# Edits to a minibinder against a putative Se/S carrier protein

The target was the putative Se/S carrier protein-like domain-containing protein from Eubacteriales.

Target sequence: MREKKLRIVVVFNTTTDAMAAEVCLKKHKVEGRLIPLPSEISAGCGMSWSSPPDLSEEIEEILKTEGIRYENIYTVYM

Starting binder sequence: HHHHHEEEEEEEELEELNERIMIIYRNLLKELIQILRQNPGSPETRAEVRKEFRYFLEWLQLQIEEFEEAAEEEEEQQ

All structures and changes in binding described here were predicted by computation, and none was measured.

1. The first step, E58T in the binder's second helix, left computed binding about where it had been. A negative side chain gave way to a shorter, neutral one, but neither design could be placed on the target with confidence. The starting design remained the parent.

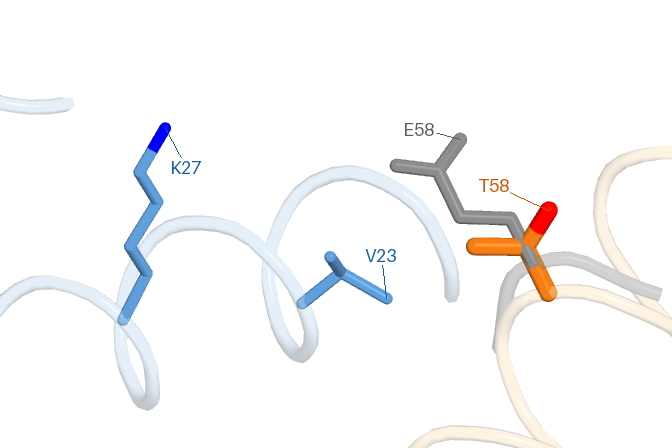
Binder edit E58T near target V23 and K27, with the old side chain in gray, the new one in orange and target residues in blue. These views use one predicted model apiece and draw its polar contacts as dashes; the text follows the consensus of the predictions, so the two can differ.

2. With N27Q and E31T, both in the binder's first helix, computed binding went down. One edit lengthened an amide and the other replaced an acid with a short alcohol. There was still no reliable binding arrangement from which to explain the decline, and both were dropped.

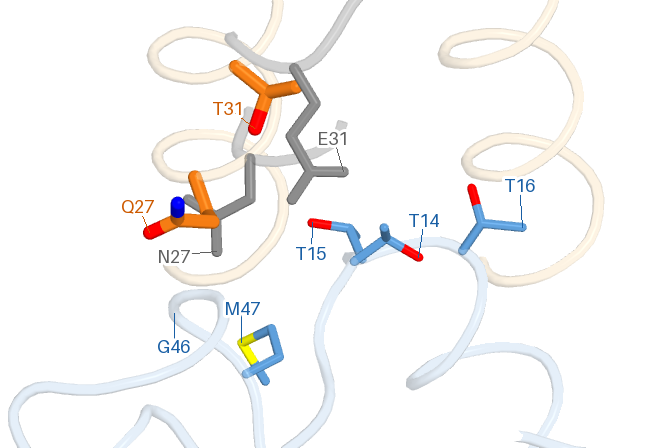
Binder edits N27Q and E31T with target T14, T15, T16, G46 and M47.

3. E69K, late in the binder's second helix, made little difference to predicted binding. Reversing this charge left the binder's position on the target as uncertain as before, and the parent was kept.

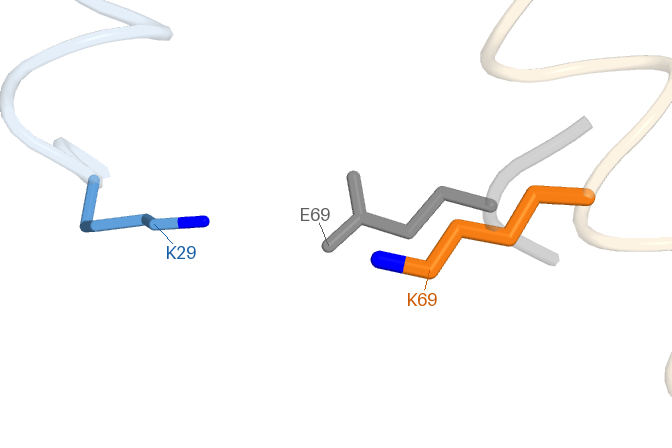
Binder edit E69K with target K29.

4. The pair E31Q and E58L was predicted to bind about as well as the parent. It removed a negative charge from each binder helix and added a hydrophobic side chain to the second, yet no dependable complex emerged. Neither edit was retained.

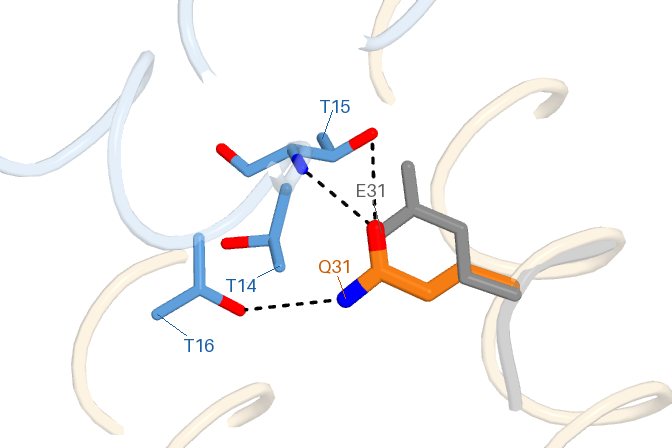
Binder edit E31Q with target T14, T15 and T16.

5. After L62M in the second helix, computed binding held steady. Methionine is a more flexible hydrophobic residue than leucine, but with the binder's placement unresolved, no contacts could be compared. The parent stood.

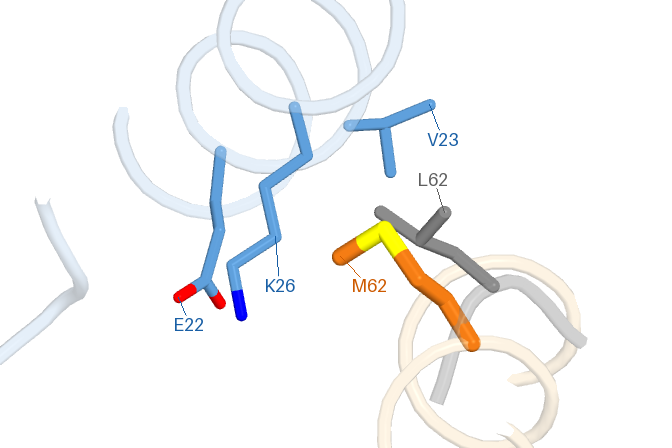
Binder edit L62M with target E22, V23 and K26.

6. N27L and L32A were made together in the first helix, and computed binding went up. The binder now took a definite position, with its L27 resting against target T15, G46 and M47, while its A32 made no lasting contact. A threonine methyl group, an exposed glycine backbone and a methionine offer a surface that plausibly suits leucine better than a polar asparagine. The edits were not tested separately, however, so A32 may also have contributed. Both entered the new parent.

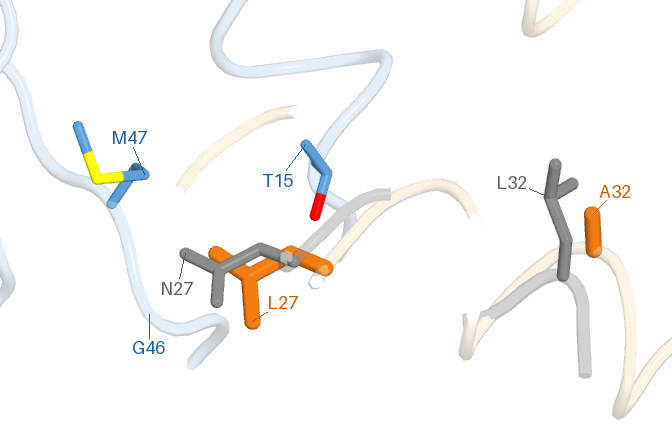
Binder edits N27L and L32A with target T15, G46 and M47.

7. E52A, in the second helix, gave a design predicted to bind much more tightly. The glutamate had only grazed target T16 and M19, whereas the alanine sat against T16. On the other helix, binder E31 gained hydrogen bonds to both the side chain and the backbone of that same threonine. A likely reading is that removing a charged group, which is costly to bury without a partner, let the binder settle around T16. The edit was carried forward.

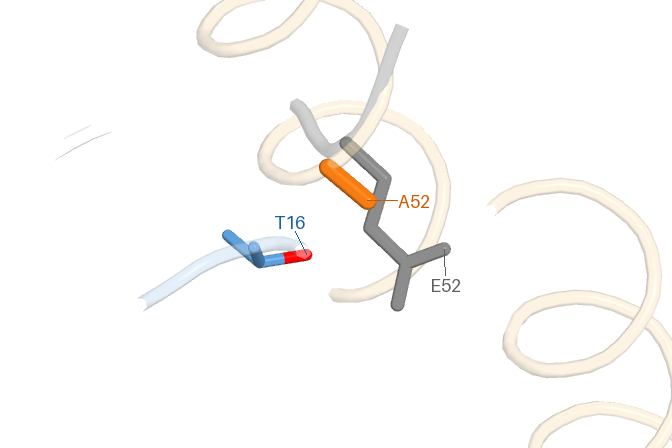
Binder edit E52A with target T16.

8. The design carrying L27Q and E58R was predicted to bind more weakly. Binder L27 had lain against target T15, G46 and M47, but glutamine only brushed the first two, and binder E31 lost its hydrogen bonds to target T16. At position 58, arginine was as marginal to target V23 as glutamate had been. The contacts therefore suggested that the loss of leucine was the problem. The parent was kept.

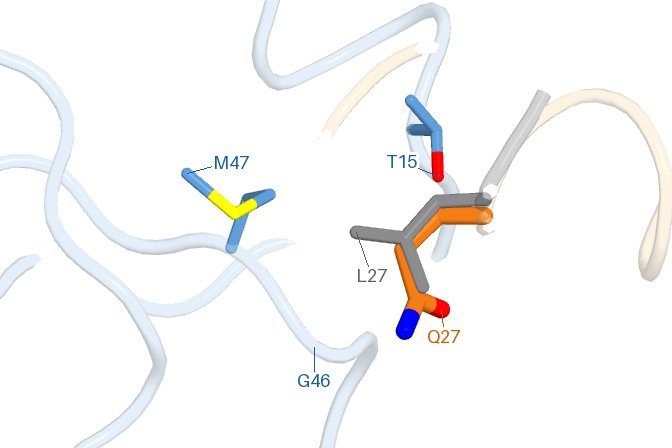
Binder edit L27Q with target T15, G46 and M47.

9. Shortening a first-helix side chain with I24V had little effect on computed binding. Valine met target M19 and M47 just as isoleucine had, so either branched hydrophobic residue seemed able to cover these flexible methionines. The parent kept I24.

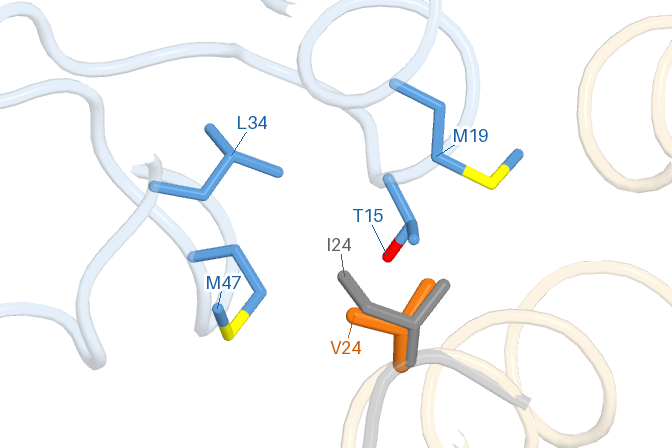
Binder edit I24V with target T15, M19, L34 and M47.

10. When E58R was made alone, predicted binding stayed essentially level. Both charged side chains hardly reached target V23, and the edit was not kept. Because the parent was the same as in step 8, this result pointed to L27Q as the source of that earlier decline.

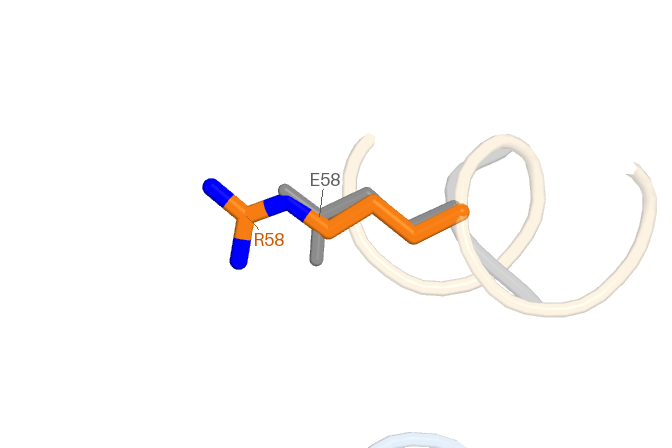
Binder edit E58R, with no target residue near enough to be drawn.

11. E31Q and E66D, one in each helix, left computed binding roughly unchanged. Binder Q31 gave up the glutamate's close fit against target T14 and T15 and its hydrogen bond to the T15 side chain. It still bonded to the backbone of T15 and T16 and to the T16 side chain, suggesting that hydrogen bonding mattered more here than charge. Binder D66, though shorter than glutamate, preserved the salt bridge to target K26. Neither edit was adopted.

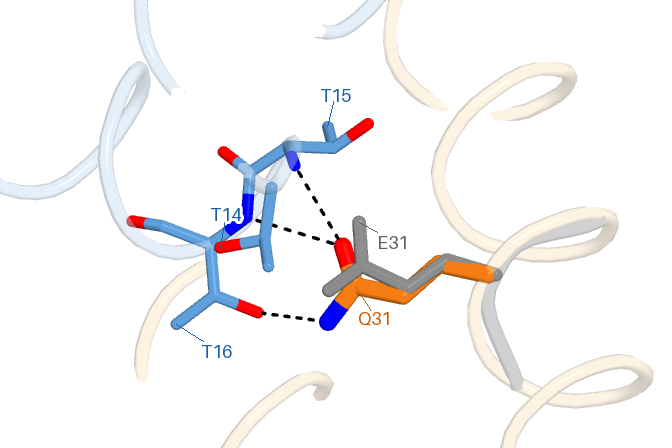
Binder edit E31Q with target T14, T15 and T16.

12. With L62K and E66Q in the second helix, computed binding went down sharply. Binder L62 had fitted against target E22, V23 and K26, whereas lysine kept only V23, and the salt bridge from position 66 to K26 became a neutral hydrogen bond. Together the edits put a positive charge near the target lysine and removed its negative partner, a probable cost that could not be divided between them.

The first helix also changed. Binder E31 lost its contact with target T14 and its hydrogen bonds to T16. Binder I23 gained contact with target M47, and binder R20 paired with target E22, although it also approached the like charge of K26. Both edits were discarded.

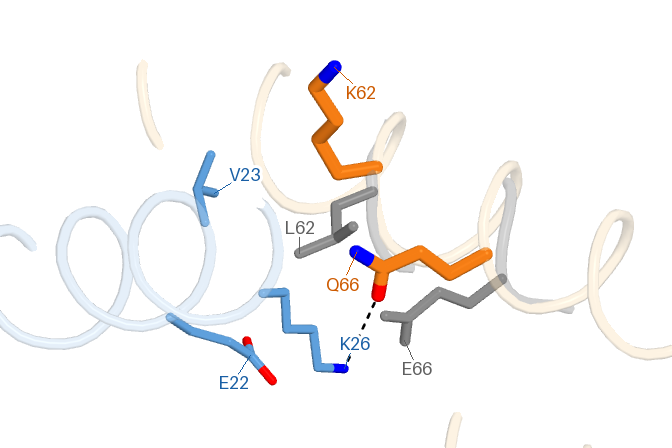
Binder edits L62K and E66Q with target E22, V23 and K26.

13. Combining I23R in the first helix with E58I in the second raised computed binding. Binder I23 had scarcely reached target M47, but the longer arginine lay against both M47 and P36, presumably using the hydrocarbon part of its side chain. Binder I58 made a firm nonpolar contact with target V23, which glutamate had only skimmed. Binder R20 also formed a salt bridge to target E22. Either edit could have supplied the gain, and both passed into the parent.

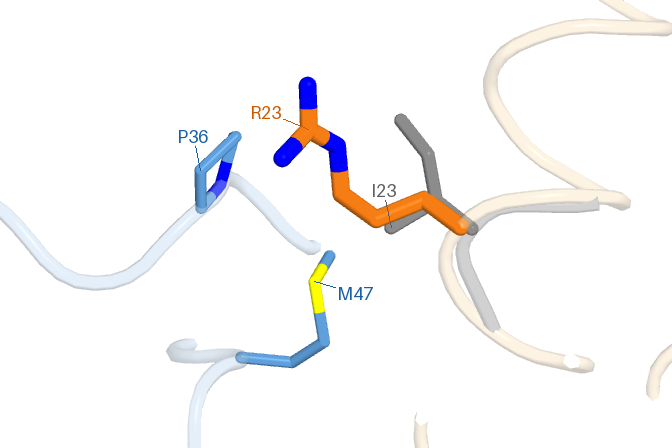
Binder edit I23R with target P36 and M47.

14. Predicted binding scarcely moved with E12Q, in the first helix, and N39G, in the loop between the binder's helices. Neither position touched the target consistently before or after, which fitted the lack of effect. The parent was unchanged.

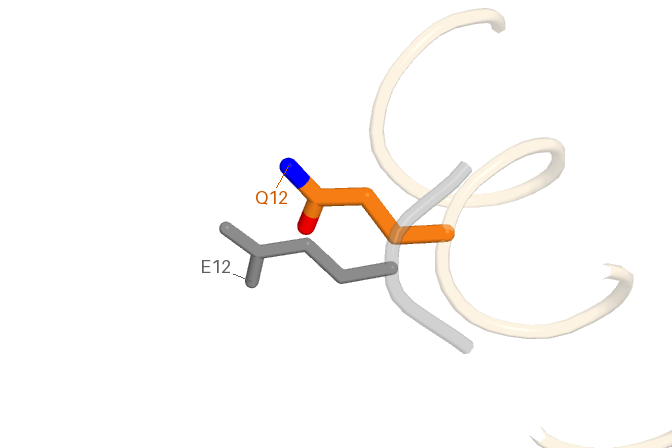
Binder edit E12Q, with no target residue within drawing range.

15. On its own, W59L in the second helix lowered computed binding. Leucine still touched target M19, E22 and V23, but it could not replace the tryptophan's hydrogen bond to E22. Binder L62 also lost contact with target E22 and K26, while binder Y55 gained contact with M19 and V23. The broad indole ring and its NH group appeared to serve this partly polar surface better than a purely aliphatic side chain. W59 was retained.

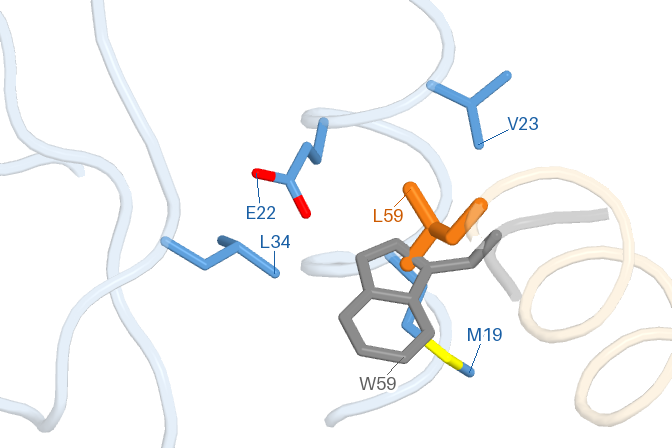
Binder edit W59L with target M19, E22, V23 and L34.

16. R23I, which restored the original first-helix residue, was paired with K51M in the second helix, and the design was predicted to bind far more weakly. Isoleucine lost target P36 and only just reached M47, and methionine lost the lysine's slight contact with target T16. Binder E31 again lost its hydrogen bonds to T16. The result was consistent with a useful role for binder R23, but K51M could have shared or caused the loss. Neither edit was kept.

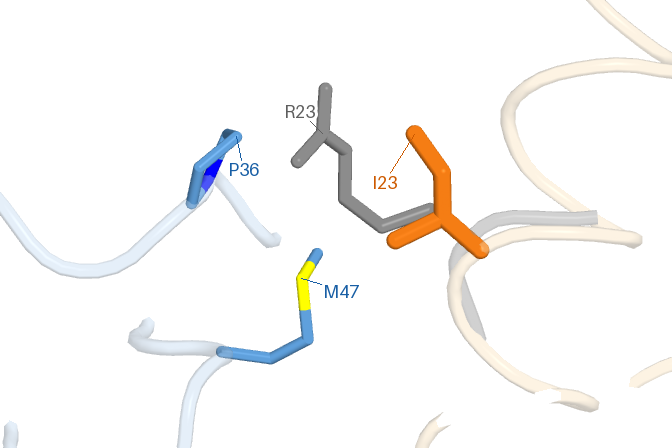
Binder edit R23I with target P36 and M47.

17. L28A in the first helix and A52I in the second produced no clear change in computed binding. Binder L28 had leaned on target M19, whereas alanine only grazed T15 and M19. At position 52, the snug contact with target T16 became light contact with T16 and M19. The looser contacts did not explain the level result, though one edit may have offset the other. Tolerance of isoleucine suggested that step 7 owed more to removing charge than to reducing size. The parent stayed.

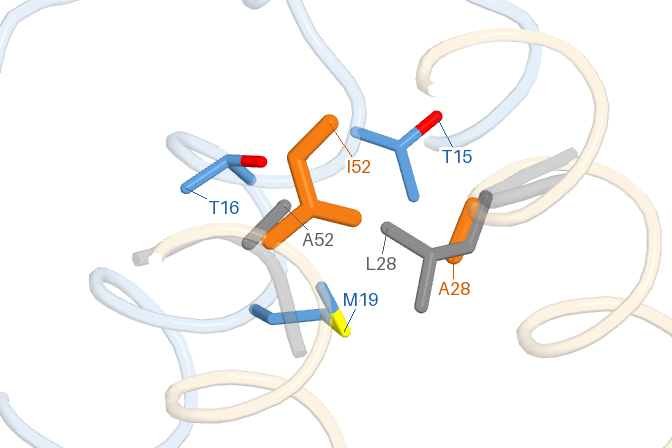
Binder edits L28A and A52I with target T15, T16 and M19.

18. L57R, in the second helix, was predicted to bind much as the parent did. Neither residue made lasting contact with the target, so the added charge apparently lay outside the interface. The edit was not adopted.

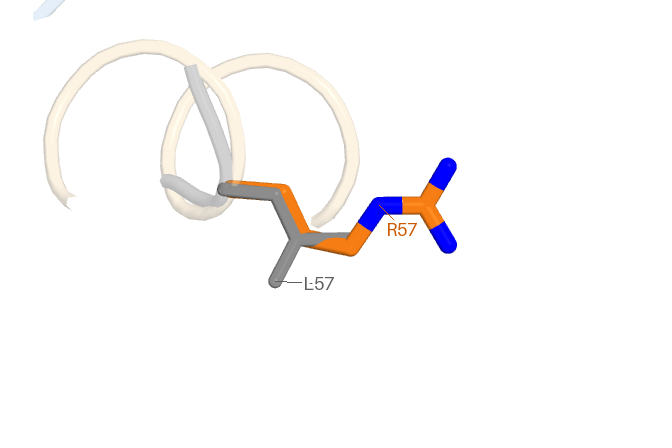
Binder edit L57R, with no target residue close enough to appear.

The best design was the one made in step 13, carrying I23R, N27L, L32A, E52A and E58I. It was predicted to bind far more tightly than the starting design, with a confidently modelled interface.

Final binder sequence: HHHHHEEEEEEEELEELNERIMRIYRLLLKEAIQILRQNPGSPETRAEVRKAFRYFLIWLQLQIEEFEEAAEEEEEQQ

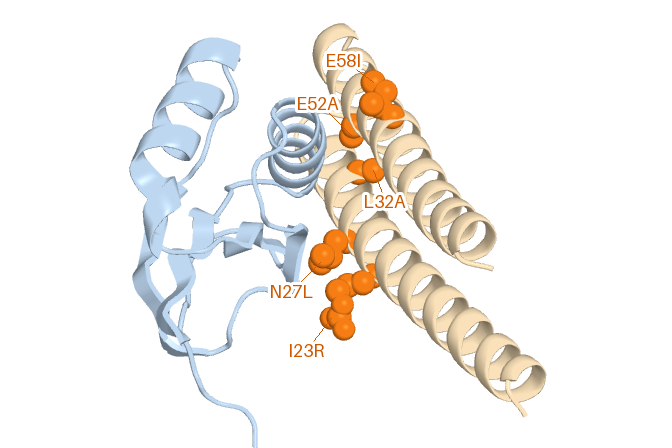
The whole final complex, with the target in pale blue, the binder in pale orange and side chains that differ from the start as orange spheres.

The predictions favored a binder that laid two helices over the target's helical surface from T15 to K26 and the neighboring M47. On the first helix, they favored hydrophobic side chains at 24 and 27, with leucine rather than an amide at 27, and supported a long arginine at 23 reaching target P36 and M47. Position 31 suited a hydrogen-bonding glutamate or glutamine beside target T15 and T16. Its bonds to T16 appeared with the largest predicted gain and vanished in both large losses.

On the second helix, the predictions favored an uncharged, nonpolar residue at 52 and tryptophan at 59. The best design also had isoleucine at 58 against target V23, and leucine at 62 with an acid at 66 beside target K26. Binder R20, Y55 and F56 added contacts but were never varied. The changes to avoid were glutamate at 52, glutamine at 27, leucine at 59, lysine at 62 combined with loss of the acid at 66, and isoleucine at 23 combined with methionine at 51.